# Substitutions in a nanobody designed against a ChrR-like cupin

The target is a ChrR-like cupin domain-containing protein from Rathayibacter.

Target sequence: MLNQSEHSVPVLFRTLANGGFGESALTFEPLTSDGRSGVEIHRLYTAAETGGSAAAVVRYLPGATAKTHRHTGHELIYVVSGELETEAGRHPAGSLLSLSPDSVHTPRSPLGCLALVVWEKAVQPL

Starting nanobody binder, numbered sequentially: QVQLVESGGGLVQAGGSLRLSCAASGSISNILIMGWYRQAPGKQRELVATINSDDDTYYADSVKGRFTISRDNAKNTVYLQMNSLKPEDTAVYYCRHYLLQGGKIIDYWGQGTQVTVSS

All structures and binding effects described here are computed predictions, not experimental measurements.

## 1. Y58→E + Y98→F

In the starting design, the first reference, binder Y58 (CDR2) rests against target P110, and binder Y98 (CDR3) against target L61 and P62. The mutant's complex is predicted to be looser than the reference's. No reliable binding mode emerges. Glutamate may be a poor substitute for an aromatic ring beside proline, although the lost Y98 hydroxyl could also matter.

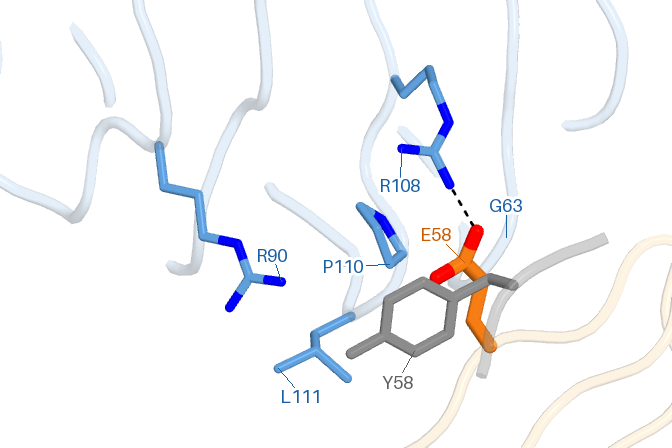
Y58→E near target R108, P110 and L111, with the old side chain gray, the new one orange and target residues blue. These views use one predicted model apiece and draw its polar contacts as dashes; the text counts only contacts that most of the models share.

## 2. T50→N + I105→Y

Binder T50 (CDR2) contacts target G63, while binder I105 (CDR3) lies against target P30, G38, E40 and L61. Compared with the reference, this mutant is expected to bind more weakly. Its placement is uncertain. Tyrosine may crowd the space isoleucine fills, or asparagine may fit poorly against G63.

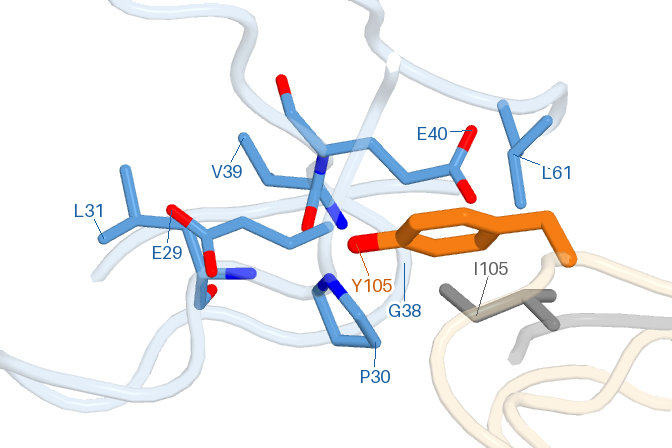
I105→Y, overlaid on the reference pose, with target P30, G38, E40 and L61.

## 3. D56→G + Y98→V

Binder D56 (CDR2) only grazes target T65, and binder Y98 covers target L61 and P62. The pair is predicted to reduce affinity. The model finds no dependable pose. Valine may be too short to replace the ring, and glycine may loosen CDR2.

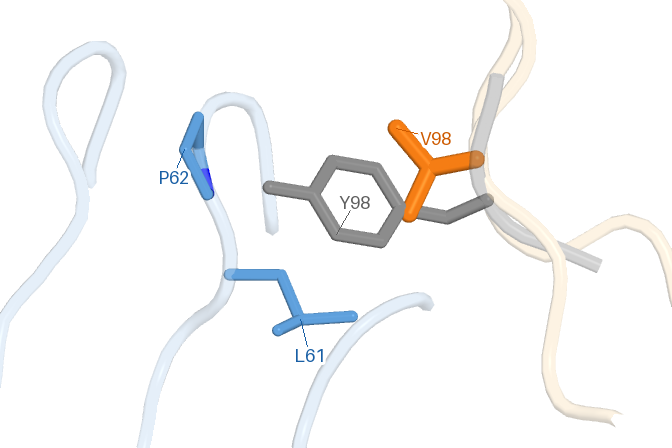
Y98→V beside target L61 and P62.

## 4. Y98→P + G103→H

Both positions are in the binder's CDR3, where Y98 meets target L61 and P62 and G103 brushes target P30. Under these substitutions, predicted affinity goes down. The new contacts cannot be assigned. Proline removes the ring and restricts the backbone, so it could distort the loop, but histidine may contribute too.

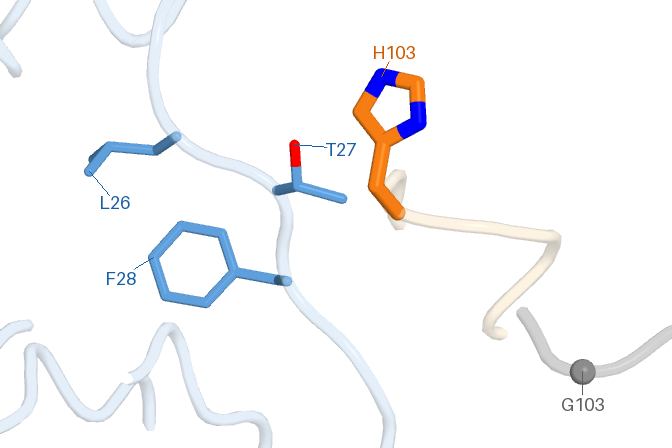
G103→H, overlaid on the reference pose, near target L26, T27 and F28.

## 5. I33→V + Q101→R

Binder I33 (CDR1) sits against target G63 and A64, whereas binder Q101 (CDR3) has no lasting contact. With both substitutions made, the binder is expected to grip more loosely than the reference. No clear pose results. Losing even one carbon at position 33 may spoil a close fit, though the added charge is not tested separately.

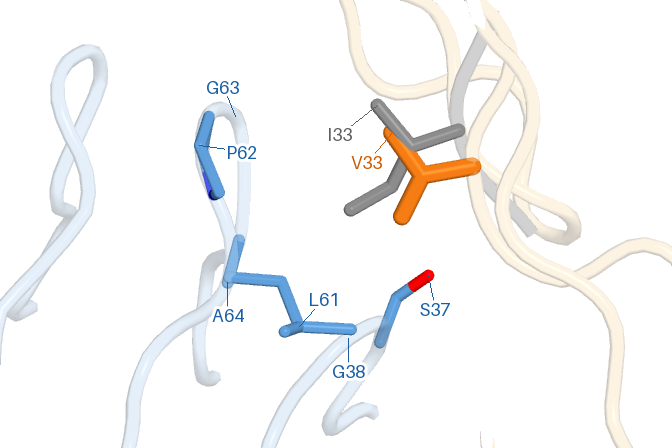
I33→V with target G38, L61, G63 and A64.

## 6. G103→D + I105→F

Binder G103 skims target P30, and binder I105 contacts target P30, G38, E40 and L61. The modelled complex is likely looser than with the reference. Its geometry is unresolved. Mutant 2 also puts a ring at 105, suggesting that aromatic bulk fits poorly there, but each case includes another substitution.

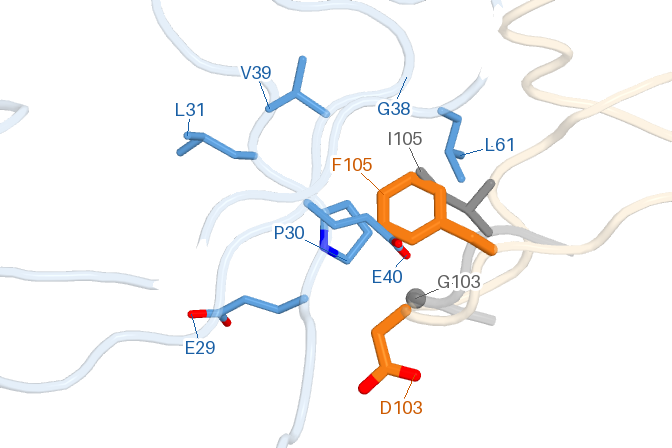
G103→D + I105→F, overlaid on the reference pose, near target P30, G38, E40 and L61.

## 7. T57→S + Y98→N

Binder T57 (CDR2) makes a backbone hydrogen bond to target R108, and binder Y98 leans on target L61 and P62. Against the reference, the mutant is predicted to bind more weakly. It cannot be positioned reliably. Serine retains the backbone groups, so small, polar asparagine facing a nonpolar patch seems the likelier cause.

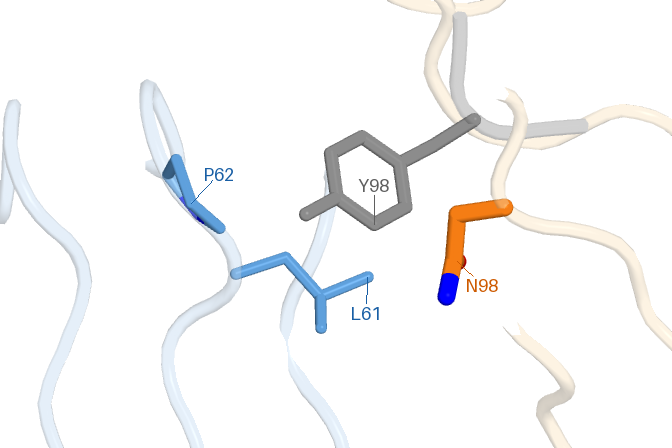
Y98→N beside target L61 and P62.

## 8. R96→E + Y98→I

Binder R96 (CDR3) lightly touches target P62, which binder Y98 contacts along with target L61. This is predicted to be an affinity-reducing pair. The pose is again uncertain, and the charge reversal may contribute. Every Y98 replacement so far accompanies a decline, hinting that hydrophobicity alone cannot replace tyrosine.

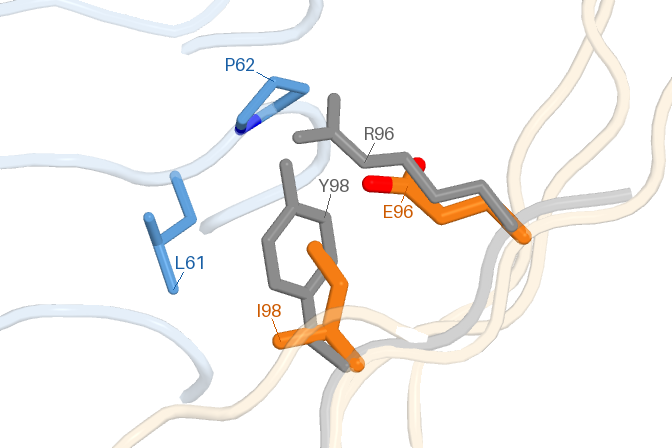
R96→E + Y98→I, overlaid on the reference pose, with target L61 and P62.

## 9. T57→I + L99→I

Binder T57 hydrogen-bonds to target R108 through its backbone, while binder L99 (CDR3) makes no persistent contact. Predicted affinity goes up, and this mutant becomes the reference. I57 only grazes R108, and I99 still lacks a steady partner. Elsewhere, binder I33 gains contact with target L61, binder N52 hydrogen-bonds to the target G63 backbone, and binder D56 to target T65. The benefit may therefore be indirect, through a slight reseating of the loops.

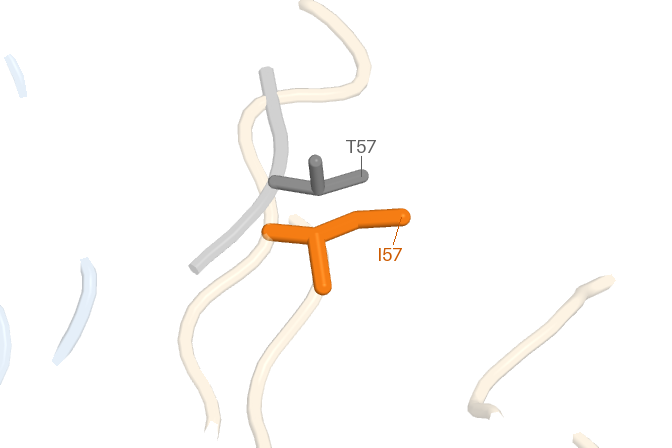
T57→I, with no target residue close enough to be drawn.

## 10. D54→L + D107→S

Neither binder D54 (CDR2) nor binder D107 (CDR3) holds a steady contact with the target. Once both are replaced, the binder is expected to grip far more tightly, and this mutant becomes the reference. L54 nestles against target G35, R36, S37 and K67, and binder L32 and S53 gain backbone hydrogen bonds to target S37. S107 remains unengaged. Leucine probably lets CDR2 settle against this loop without the cost of burying a charge, although its effect is not isolated.

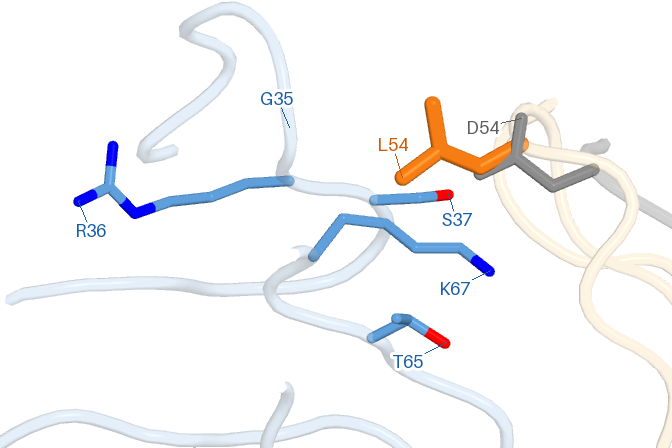
D54→L with target G35, R36, S37 and K67.

## 11. I33→A + K104→V

Binder I33 now contacts target G38, L61, G63 and A64, while binder K104 (CDR3) brushes target F28 and P30. The mutant's complex is predicted to be much looser than the reference's. No trustworthy pose is found. Alanine would leave a gap at position 33, consistent with mutant 5, though losing lysine may also matter.

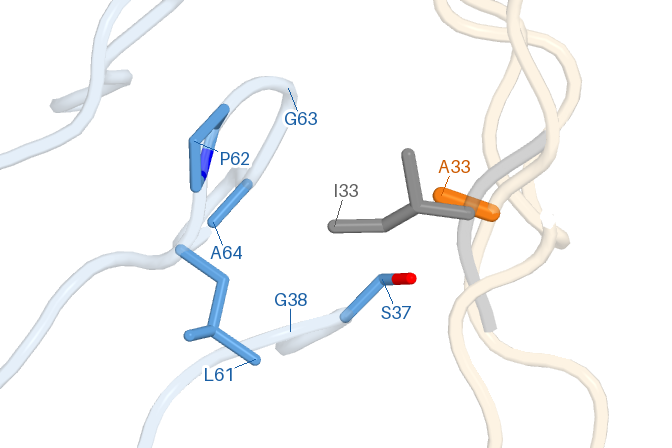
I33→A, overlaid on the reference pose, with target G38, L61, G63 and A64.

## 12. Y58→R + K104→L

Binder Y58 rests against target P110, and binder K104 lies at the fringe of target F28 and P30. Relative to the reference, the mutant is expected to bind far more weakly. Its orientation is undetermined. Arginine removes the ring and may be repelled by nearby target R90 and R108. However, mutant 11 also loses K104, so that residue could matter more than its contacts suggest.

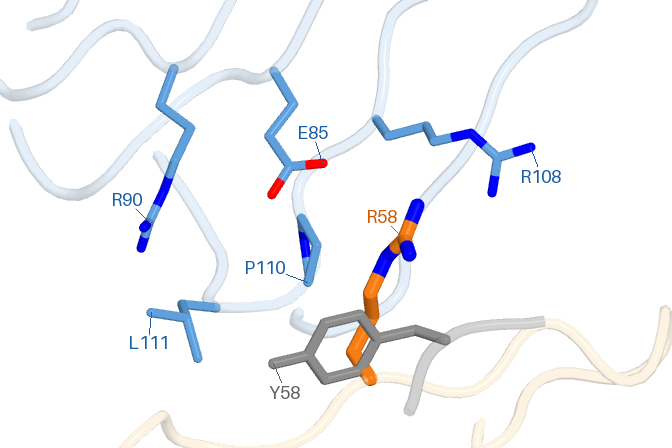
Y58→R near target R90, R108 and P110.

## 13. S53→L + D56→G

Binder S53 (CDR2) hydrogen-bonds to target S37 through both backbone and side chain. Binder D56 lies against target T65, hydrogen-bonds to it and forms a salt bridge with target R108. The pair is predicted to reduce affinity greatly. The model settles on no binding mode, plausibly because both polar side chains are gone.

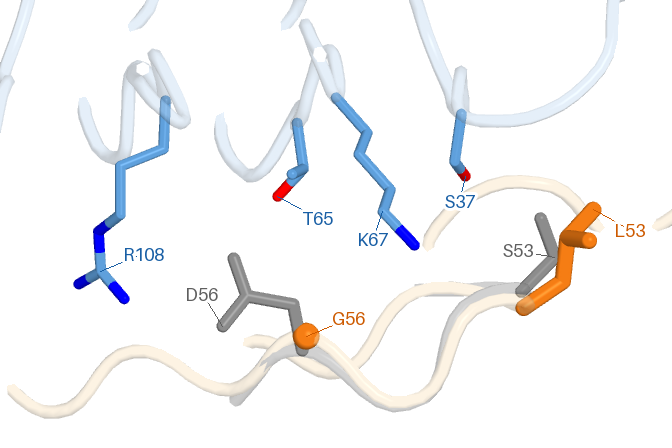
S53→L + D56→G with target S37, T65 and R108.

## 14. D56→G + Y58→F

Binder D56 engages target T65 and R108, and binder Y58 contacts target P110. Under these substitutions, predicted affinity falls sharply. F58 lies against target T65, R108 and P110, but G56 has no steady contact, and binder I57 loses the backbone hydrogen bond it makes to R108 in the reference. Broader ring contact apparently cannot compensate for these losses.

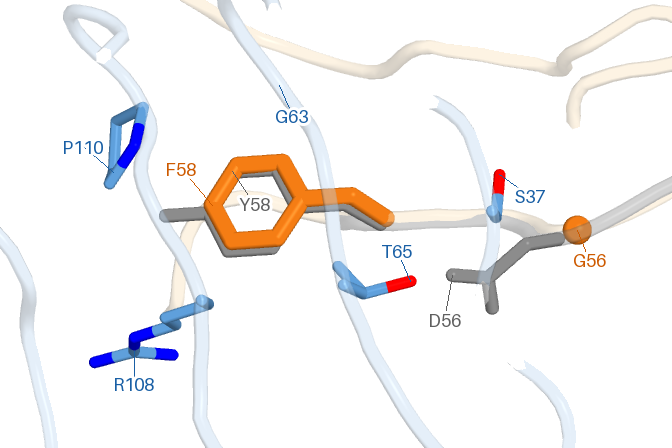
D56→G + Y58→F, with the old binder overlaid on the new pose, near target T65, R108 and P110.

## 15. D56→F + I105→T

Binder D56 bonds with target T65 and R108, while binder I105 touches target P30, E40 and L61. With both replaced, the binder is expected to grip more loosely than the reference. F56 still contacts T65 but forms neither polar bond. T105 keeps L61 and hydrogen-bonds to E40, yet loses P30. The new bond seems insufficient to offset the losses at both sites.

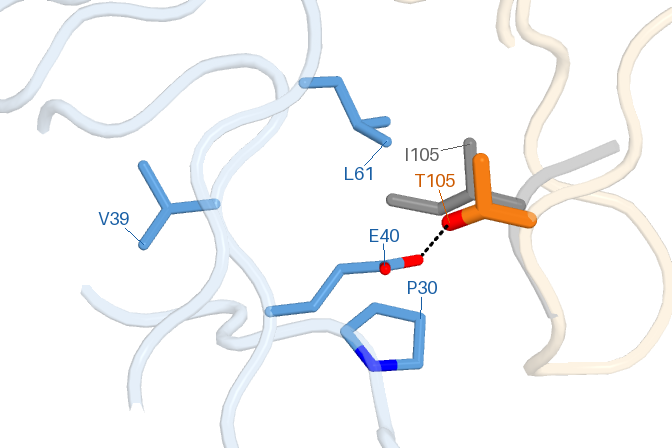
I105→T with target P30, E40 and L61.

## 16. I57→T + G103→D

Binder I57 makes a backbone hydrogen bond to target R108, and binder G103 grazes target P30. The modelled complex is likely about as tight as the reference's, and the reference stays. T57 and D103 preserve those contacts, while binder I33 adds target P62. Isoleucine thus seems dispensable at 57, and the apparent tolerance of D103 points toward I105→F as the liability in mutant 6.

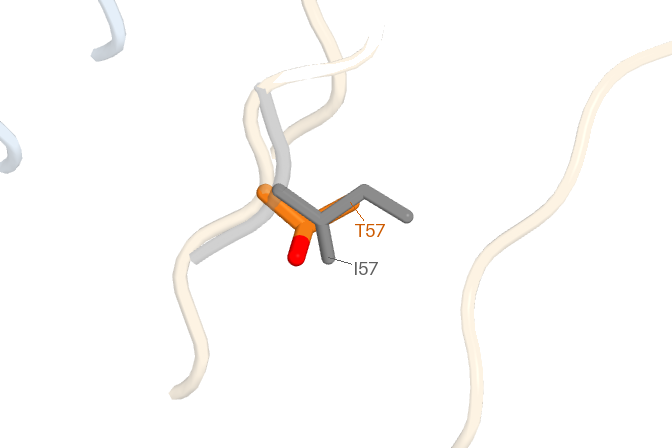
I57→T, with no target residue close enough to be drawn.

## 17. D56→N + G103→D

Binder D56 hydrogen-bonds to target T65 and pairs with target R108, while binder G103 skims target P30. Mutant and reference are predicted to bind about equally, so the reference stays. N56 loses the salt bridge but keeps its contact and hydrogen bond with T65. D103 still grazes P30, and binder I33 again adds target P62. Alongside the glycine and phenylalanine mutants, this suggests that hydrogen bonding matters more than charge at 56.

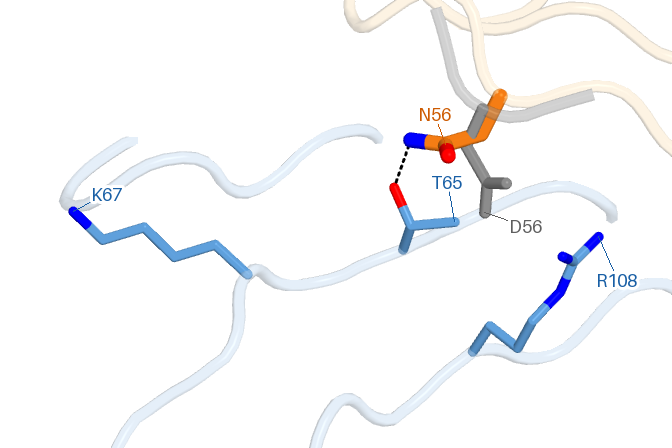
D56→N with target T65, K67 and R108.

## Final design and target preferences

The best design is mutant 10, carrying D54→L + T57→I + L99→I + D107→S. It is predicted to bind far more tightly than the starting design, with moderate confidence in the modelled interface.

Final sequence: QVQLVESGGGLVQAGGSLRLSCAASGSISNILIMGWYRQAPGKQRELVATINSLDDIYYADSVKGRFTISRDNAKNTVYLQMNSLKPEDTAVYYCRHYILQGGKIISYWGQGTQVTVSS

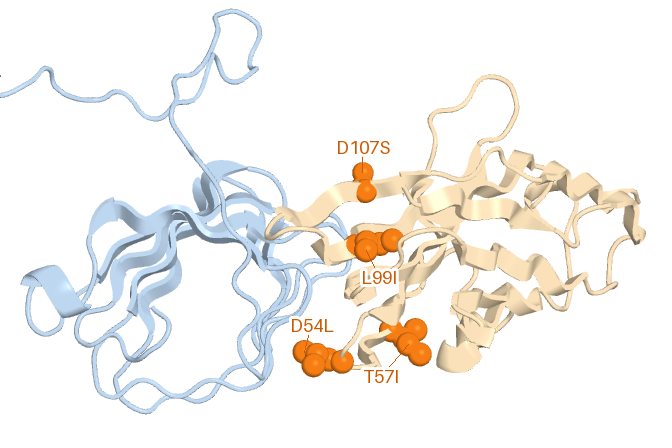
The final complex, with the target pale blue, the binder pale orange and side chains that differ from the start as orange spheres.

The predictions favor nonpolar contacts with the target's loops, supported by hydrogen bonds. On the binder, these contacts come from leucine at 54 against target G35–S37 and K67, isoleucine at 33 against target G38, L61, G63 and A64, and isoleucine at 105 against target P30, E40 and L61. Tyrosines suit binder positions 98, facing target L61 and P62, and 58, facing target P110.

The favored polar partners are binder S53 and the L32 backbone for target S37, binder N52 for target G63 and T65, and aspartate or asparagine at binder 56 for target T65. Binder 57 reaches target R108 through its backbone and accepts threonine or isoleucine.

The predictions disfavor shortening binder I33, replacing Y98, and introducing a ring at 105, a charge at 58, leucine at 53, or glycine or phenylalanine at 56. Nonpolar replacements of binder K104 also warrant caution. Because every mutant pairs two substitutions, these preferences remain inferences.